# Reshaping a nanobody against a BadM/Rrf2 family regulator

The target is a BadM/Rrf2 family transcriptional regulator from Melioribacter: MLLNSKIRYGIKALFFLTEAGENVMFTAAEISERLNVPKEFISKIMQSLTYEGILSSKKGKGGGFFLAVNPSELSFERVFKVLGYDENISECIFDMKDACKRNTCPFCNDWKSFLLEFNETLRNYSIKGNEINK

The starting binder is a nanobody, numbered sequentially along its chain: QVQLVESGGGLVQAGGSLRLSCAASGFTFSTSDMWWYRQAPGKEREWVAAILGEEGEPWYADSVKGRFTISRDNAKNTVYLQMNSLKPEDTAVYYCNVLLEDYRPGIVQYWGQGTQVTVSA

A model of the two together, with the target as the first chain:
């Protein structure tokens, strides 16, 4: 799979937060229930996003996690890197490791071109889907 | 048909070690996220460890980090949980779990039957 599950769950959590609106907070337990994953697992993802300044949190009744940045300025690249994405992925997506390592896979050059375009998209688009200025 | 079969549980003294196995079938194992949970008597089931995706990134609950190691063998379709420095509070039934995206109705959890781990003081 091109993306690991950590990125998938992190992106799903951020989409949930952006759809809920700017004044809505969610606890790790609420996000856990929505995504059907363990609370402690998703809490670690949310904490990583908080440490990197993508999220913030408020303690107490009515508290939870919320976006600390304008989601229209938050690139997929920034989120993916926090969650462990390596843009220099060299492994074959079809699990043909021997053919890819021997450079005998007819798809490898097309795959590399796709990855370049994919990484450009991650860099240039926000999690809201708009193109980022600059 | 998705099947998960845990084994390797037993009785061990505190400070000892056990290795649990979860044999999996009926789905594409190598790319799936695999999870270990445990449930002690009278307590809610709690998450222990996960091994995510093709890269096999391990994740651990704080209560077991540094003592437990999750790994996978894609040739045998098996997930392992190496449990070291065991404590009486690790006593529980340990469950293997997989999350699979089904086209409808979405994400589905599949559970094994569990294997008992008992750690004596």
């Amino acid at each position: 799979m091109l993306l690991n599950s950590k990125i998938r769950y992190g992106i799903k959590a951020l989409f949930f937060l952006t759809e809920a609106g700017e004044n809505v907070m969610f606890t790790a337990a609420e996000i856990s229930e929505r995504l059907n994953v363990p609370k402690e697992f998703i809490s670690k993802i949310m904490q990583s996003l908080t440490y990197e300044g993508i999220l913030s949190s408020k303690k107490g009744k009515g508290g939870g996690f919320f976006l600390a940045v304008n989601p229209s300025e938050l690139s997929f690249e920034r989120v993916f890197k926090v969650l462990g994405y390596d843009e220099n992925i060299s492994e074959c997506i079809f699990d043909m490791k021997d053919a890819c390592k021997r450079n005998t896979c007819p798809f490898c050059n097309d795959w590399k071109s796709f990855l370049l375009e994919f990484n450009e998209t991650l860099r240039n688009y926000s999690i809201k889907g708009n193109e980022i200025n600059k | 048909q998705v099947q998960l079969v845990e084994s390797g549980g037993g009785l061990v003294q505190a400070g000892g070690s056990l290795r649990l196995s979860c044999a999996a079938s009926g789905f594409t194992f190598s790319t799936s996220d695999m999870w270990w949970y445990r449930q002690a008597p009278g307590k809610e089931r709690e998450w222990v460890a996960a091994i995510l995706g093709e890269e096999g990134e391990p994740w651990y609950a704080d209560s077991v980090k540094g003592r437990f190691t999750i790994s996978r063998d894609n040739a045998k379709n098996t997930v392992y949980l190496q449990m070291n420095s065991l404590k009486p509070e690790d006593t529980a039934v340990y469950y293997c779990n997989v999350l699979l995206e089904d086209y409808r109705p979405g994400i589905v959890q599949y559970w094994g039957q569990g294997t008992q781990v008992t750690v004596s003081a």

All structures and binding effects described here are computed predictions, and none has been measured.

## Variant 1

The binder takes asparagine in place of Asp33, leucine in place of Gly53, lysine in place of Glu57 and glutamine in place of Leu99. In the starting design, our first reference, Asp33 of CDR1 forms a salt bridge with target Arg8 and hydrogen bonds with target Ser5 and Tyr9. In CDR2, Gly53 grazes target Ser5 and Glu57 has no lasting partner. Leu99 of CDR3 rests on target Tyr9.

Probably, these substitutions leave the binder holding the target far less tightly. No reliable pose emerges. Losing the charge opposite target Arg8 may contribute, but the effects cannot be separated.

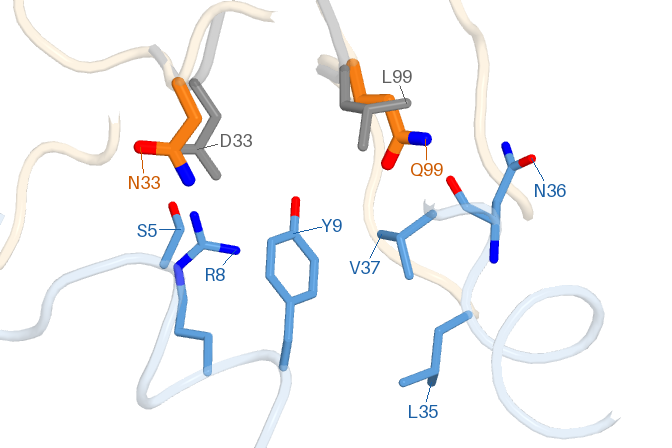
Glutamine in place of Leu99 and asparagine in place of Asp33 are overlaid on the reference pose, with old side chains gray, new ones orange and target residues, including Arg8 and Tyr9, blue. These views use one predicted model apiece and draw its polar contacts as dashes; only those that persist from model to model count as bonds in the text.

## Variant 2

CDR2 receives proline in place of Leu52, which lies against target Ser5 and Phe41.

The binder bearing proline is predicted to underperform the reference by a wide margin. Its placement is uncertain, but proline may distort the loop and lack the reach to cover the target's aromatic ring.

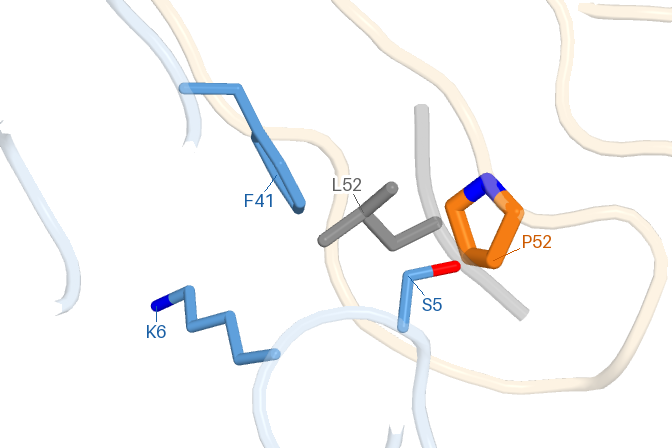
Proline in place of Leu52, with target Ser5, Lys6 and Phe41.

## Variant 3

CDR3 receives serine in place of Ile107, which only brushes target Lys12, Leu35 and Asn36.

The computed verdict is beneficial, and this variant becomes the reference. Ser107 hydrogen-bonds to the backbone of target Leu35, while its own backbone bonds to target Asn36. Binder Trp35 also gains contact with target Val37. A small polar residue seems to engage groups that isoleucine leaves unused.

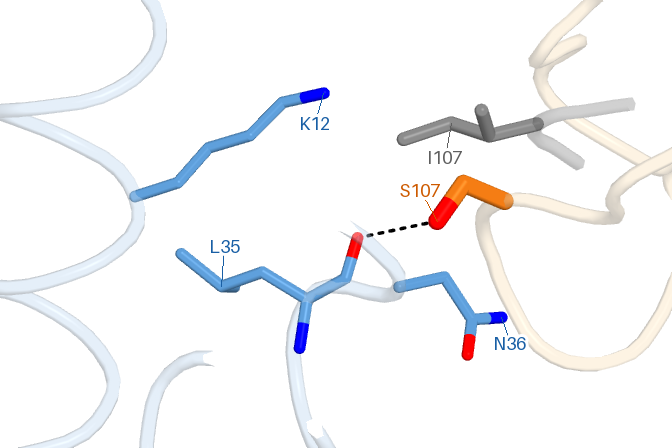
Serine in place of Ile107, with target Lys12, Leu35 and Asn36.

## Variant 4

The binder takes arginine in place of both Asp33 and Trp59, tyrosine in place of Gly53 and serine in place of Glu57. Asp33 engages target Arg8 and Tyr9, and Trp59 of CDR2 covers target Lys6, Phe41 and Lys44. Gly53 skims target Arg8, and Glu57 skims target Asn4, Ser5 and Lys6.

Grafting these onto the reference is expected to loosen its grip greatly. The complex cannot be modelled with confidence. Added positive charge plausibly clashes with the target's own arginine and lysines.

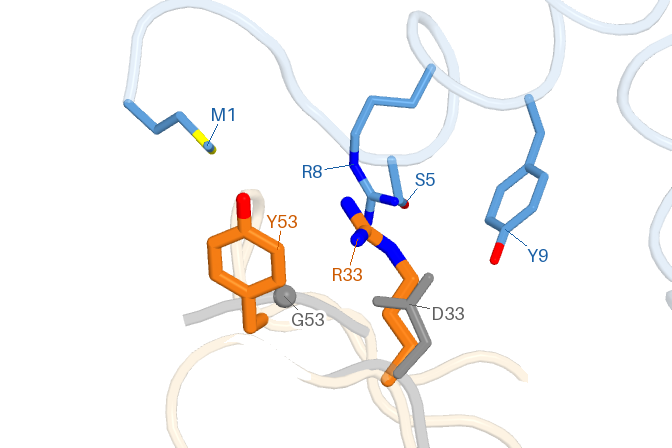
Arginine in place of Asp33 and tyrosine in place of Gly53, overlaid on the reference pose with target Met1, Ser5, Arg8 and Tyr9.

## Variant 5

The binder takes tyrosine in place of Trp35, glutamine in place of Glu57 and phenylalanine in place of both Ser107 and Gln109. Trp35 of CDR1 nestles against target Tyr9, Val37, Pro38 and Phe41, while Glu57 skims target Asn4 through Lys6. Ser107 bonds to target Leu35 and Asn36, and Gln109 leans on the latter.

Variant versus reference in predicted binding: a large advantage to the reference. No dependable pose shows why, though a smaller ring at 35 and the loss of serine at 107 are reasonable suspects.

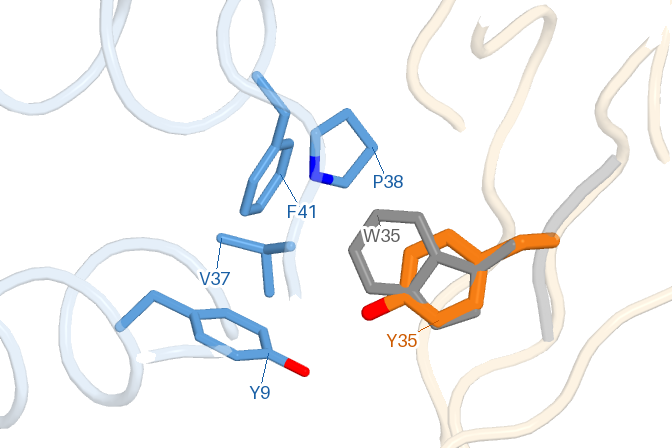
Tyrosine in place of Trp35, overlaid on the reference pose with target Tyr9, Val37, Pro38 and Phe41.

## Variant 6

The binder takes methionine in place of Leu52, glutamate in place of both Pro105 and Val108, and asparagine in place of Gln109. Leu52 touches target Ser5 and Phe41, and Gln109 touches target Asn36. Pro105 and Val108, in CDR3, make no consistent contact.

Probably, this combination leaves the binder holding the target more tightly, and it becomes the reference. Met52 keeps leucine's partners, Glu105 stays free and Glu108 grazes target Asn36. Asn109 hydrogen-bonds to the backbone of target Asn36, and Ser107 gains a bond to that same residue. These bonds may explain the gain, but no single substitution can take the credit.

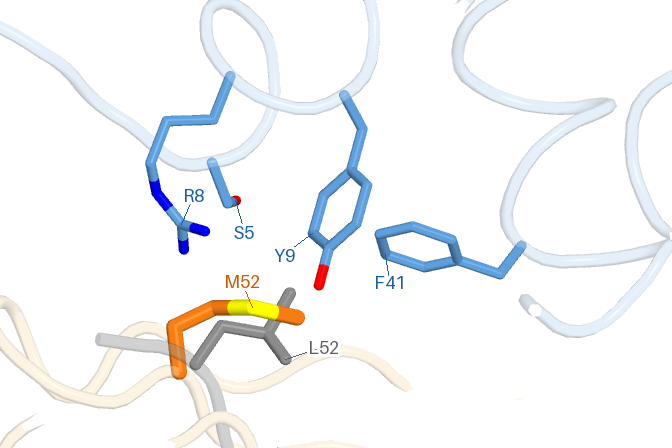
Methionine in place of Leu52, with target Ser5, Arg8, Tyr9 and Phe41.

## Variant 7

The binder takes lysine in place of Asp33, aspartate in place of Ser107 and serine in place of both Met52 and Asn109. Asp33 holds target Arg8 and Tyr9, Met52 meets target Ser5 and Phe41, and Ser107 and Asn109 bond to target Asn36.

The binder bearing these substitutions is predicted to fall far short of the reference. Its position is unresolved. Lysine at 33 would likely repel target Arg8, and serine at 52 offers little hydrophobic surface.

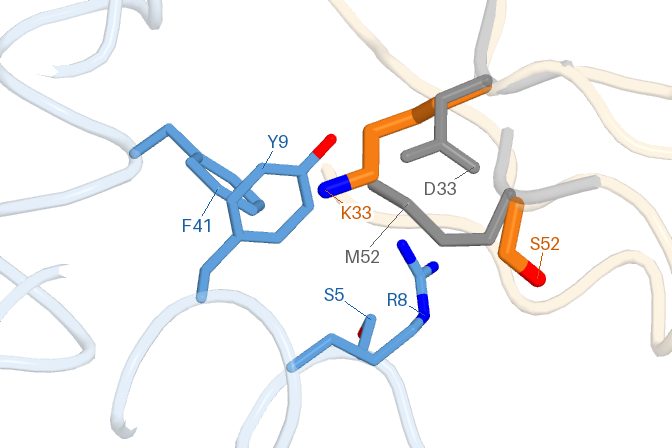
Lysine in place of Asp33 and serine in place of Met52, overlaid on the reference pose with target Ser5, Arg8, Tyr9 and Phe41.

## Variant 8

CDR3 receives phenylalanine in place of Ser107, which bonds to target Asn36 through both backbone and side chain.

The computed verdict is strongly detrimental. Phe107 merely brushes target Lys12 and Asn36. Binder Glu101 loses its salt bridge with target Lys12, and binder Asn109 loses its bond to the target backbone. The bulky ring appears to displace neighboring parts of CDR3, spreading the cost beyond its own position.

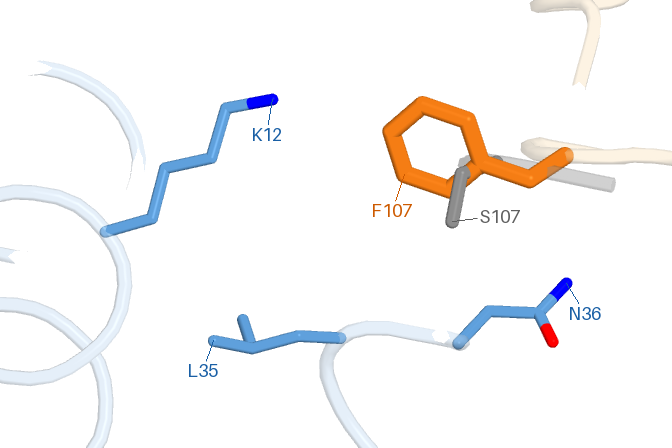
Phenylalanine in place of Ser107, with target Lys12, Leu35 and Asn36.

## Variant 9

CDR2 receives lysine in place of Glu57, which in this reference hydrogen-bonds to target Ser5.

Grafting lysine onto the reference is expected to weaken its grip sharply. The new contacts cannot be trusted, but repulsion from nearby target Lys6 is a plausible cause. The same substitution may therefore contribute to the result of variant 1.

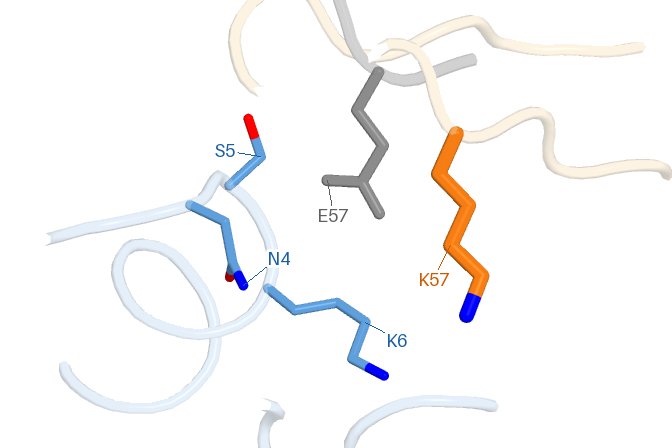
Lysine in place of Glu57, with target Asn4, Ser5 and Lys6.

## Variant 10

The binder takes asparagine in place of Asp33, phenylalanine in place of Met52, leucine in place of Glu57 and threonine in place of Leu99. The old residues' target partners are, respectively, Arg8 and Tyr9; Ser5 and Phe41; Ser5; and Tyr9 and Asn36.

Against the reference, modelled binding puts this variant at a large disadvantage. No convincing arrangement is found. Removing acidic residues opposite a positively charged surface may be part of the reason.

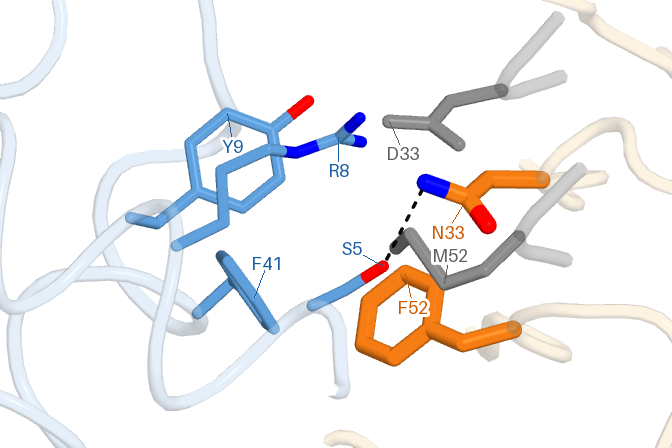
Phenylalanine in place of Met52 and asparagine in place of Asp33, with target Ser5, Arg8, Tyr9 and Phe41.

## Variant 11

CDR1 receives glutamate in place of Asp33, which pairs with target Arg8 and hydrogen-bonds to target Tyr9.

Probably, glutamate leaves the binder attached less tightly. Glu33 preserves those interactions and also presses on target Tyr9, but binder Trp35 loses contact with that ring. Binder Ser107 and Asn109 lose their backbone-mediated bonds with target Asn36, although Asn109 now bonds to its side chain. The charge is unchanged, so the extra length seems to nudge the interface out of register.

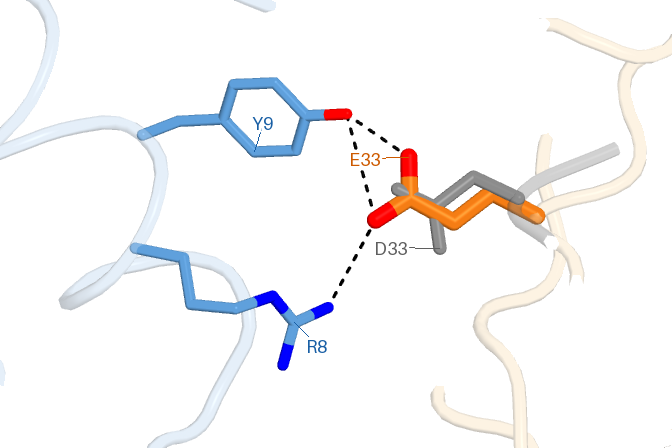
Glutamate in place of Asp33, with target Arg8 and Tyr9.

## Variant 12

The binder takes aspartate in place of Glu55, phenylalanine in place of Trp59, isoleucine in place of Leu99 and tyrosine in place of Asn109. Glu55 of CDR2 touches target Met1 and Asn4. Trp59 bonds to target Ser5 and covers target Lys6, Phe41, Lys44 and Ile45. Leu99 meets target Tyr9 and Asn36, and Asn109 bonds to the latter's backbone.

The binder bearing this set is predicted to trail far behind the reference. Phe59 retains only target Lys6 and Phe41, and Ile99 just grazes target Asn36. Tyr109 rests on that asparagine without bonding, and Ser107 loses its backbone bond to it. These losses apparently outweigh new links from Asp55 to the backbone of target Ser5 and from Glu57 to target Lys6.

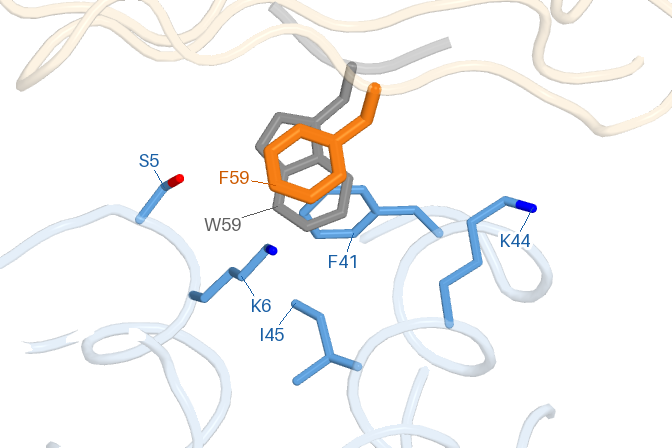
Phenylalanine in place of Trp59, with target Ser5, Lys6, Phe41, Lys44 and Ile45.

## Variant 13

CDR3 receives aspartate in place of Glu108, which lightly touches target Asn36.

The computed verdict is inconsequential, so the reference keeps Glu108. Aspartate makes the same glancing contact. Side-chain length probably matters little at this peripheral position, in contrast to position 33.

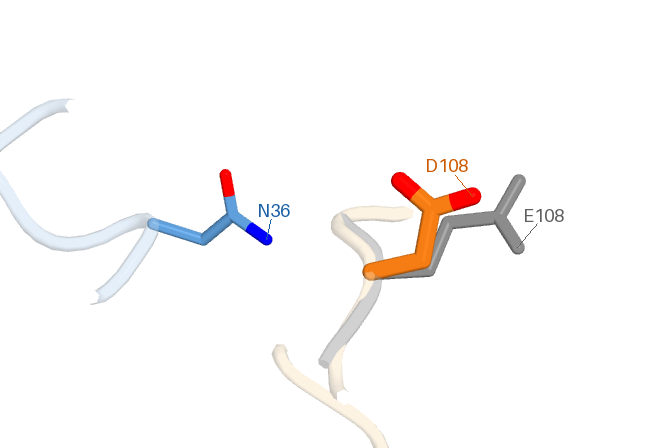
Aspartate in place of Glu108, with target Asn36.

## Variant 14

The binder takes asparagine in place of both Asp33 and Leu99, isoleucine in place of Met52 and serine in place of Glu108. Asp33 engages target Arg8 and Tyr9, and Met52 meets target Ser5 and Phe41. Leu99 lies against target Tyr9 and Asn36, while Glu108 brushes the latter.

Grafting these onto the reference greatly loosens its predicted grip. Asn33 still bonds to target Tyr9 but forms no salt bridge. Ile52 keeps methionine's partners, Asn99 only skims target Asn36, and Ser108 is unengaged. Binder Trp35 loses target Tyr9, Glu101 its salt bridge and Ser107 its backbone bond. Lost charge at 33 and lost hydrophobic contact at 99 could both unsettle the interface.

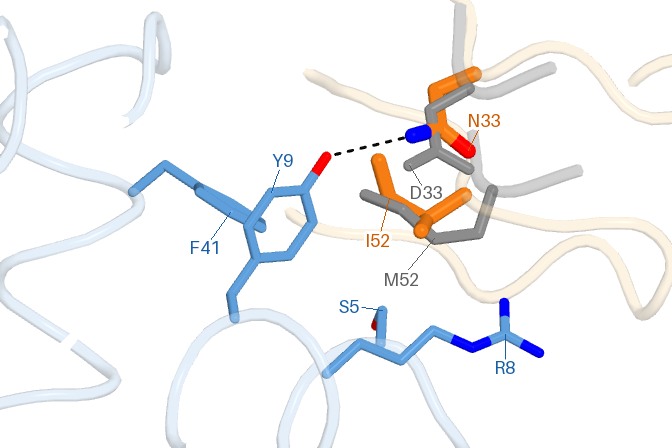
Isoleucine in place of Met52 and asparagine in place of Asp33, with target Ser5, Arg8, Tyr9 and Phe41.

## Variant 15

CDR1 receives tyrosine in place of Asp33, the partner of target Arg8 and Tyr9.

Tyrosine versus aspartate in modelled binding: the reference leads by far. The variant cannot be placed reliably. A neutral ring cannot form the salt bridge and probably crowds a site where even glutamate seems too long.

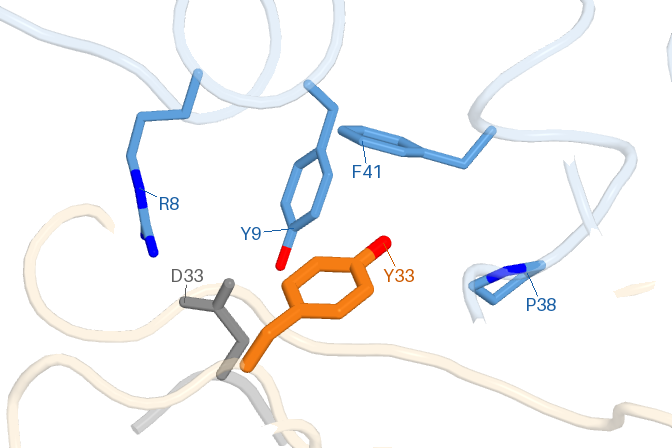
Tyrosine in place of Asp33, with target Arg8, Tyr9, Pro38 and Phe41.

## Variant 16

CDR1 receives serine in place of Trp35, which sits against target Tyr9, Val37, Pro38 and Phe41.

Probably, serine leaves the binder holding on much less tightly. No clear binding mode emerges, but removing the large indole ring would likely leave a cavity over this hydrophobic patch.

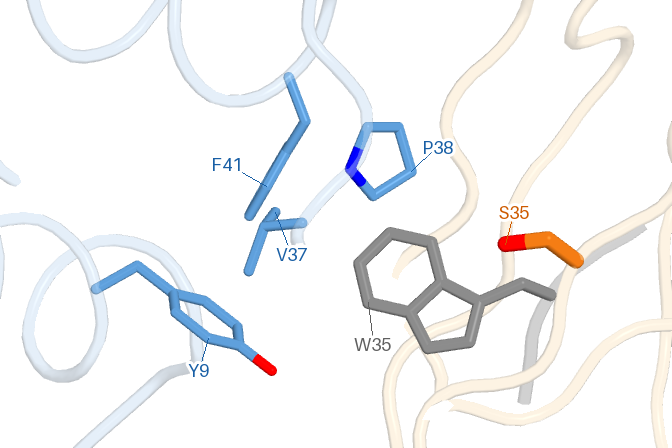
Serine in place of Trp35, with target Tyr9, Val37, Pro38 and Phe41.

## Variant 17

The binder takes serine in place of Asp33, isoleucine in place of Leu99, aspartate in place of Glu101 and glycine in place of Asn109. Asp33 holds target Arg8 and Tyr9, and Glu101 pairs with target Lys12. Leu99 touches target Tyr9 and Asn36, and Asn109 bonds to the latter's backbone.

The binder bearing these substitutions is expected to perform far below the reference. Ser33, Asp101 and Gly109 make no stable contacts, and Ile99 retains only target Asn36. Binder Trp35 loses target Tyr9, and Ser107 loses its backbone bond. The shorter residues seem unable to reach their partners.

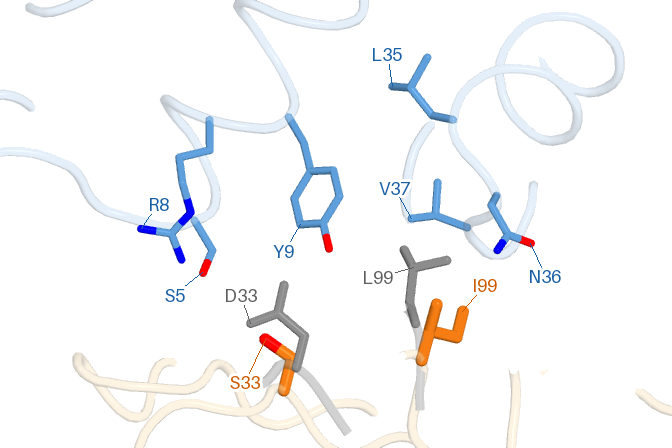
Isoleucine in place of Leu99 and serine in place of Asp33, with target residues including Arg8, Tyr9 and Asn36.

## What this target wants from a binder

The best design overall is variant 6: QVQLVESGGGLVQAGGSLRLSCAASGFTFSTSDMWWYRQAPGKEREWVAAIMGEEGEPWYADSVKGRFTISRDNAKNTVYLQMNSLKPEDTAVYYCNVLLEDYREGSENYWGQGTQVTVSA

It carries Ser107 from variant 3, together with Met52, Glu105, Glu108 and Asn109. It is predicted to bind far better than the starting nanobody, with moderate confidence in the modelled interface.

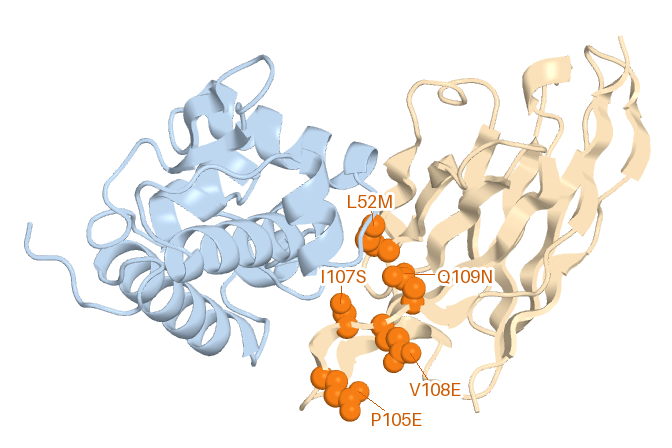
The whole final complex, with the target pale blue, the binder pale orange and side chains that differ from the start as orange spheres.

The predictions favor broad hydrophobic cover over target Tyr9, Pro38 and Phe41, supplied by binder Trp35, Trp59, Leu99 and methionine or leucine at 52. Framework residues Tyr37 and Trp47 add to it, and framework Asp62 pairs with target Lys44, though no variant tests these positions.

They also favor acidic residues facing the target's positive charges: aspartate specifically at 33 for target Arg8, glutamate at 57 near target Lys6 and, less certainly, glutamate at 101 for target Lys12. Around target Asn36, they favor compact hydrogen-bonding side chains, namely serine at 107 and probably asparagine at 109. Position 108 accepts either acid.

The predictions argue against lengthening or neutralizing Asp33, shrinking Trp35, or putting proline at 52, lysine at 57 or a bulky hydrophobic residue at 107 of the binder.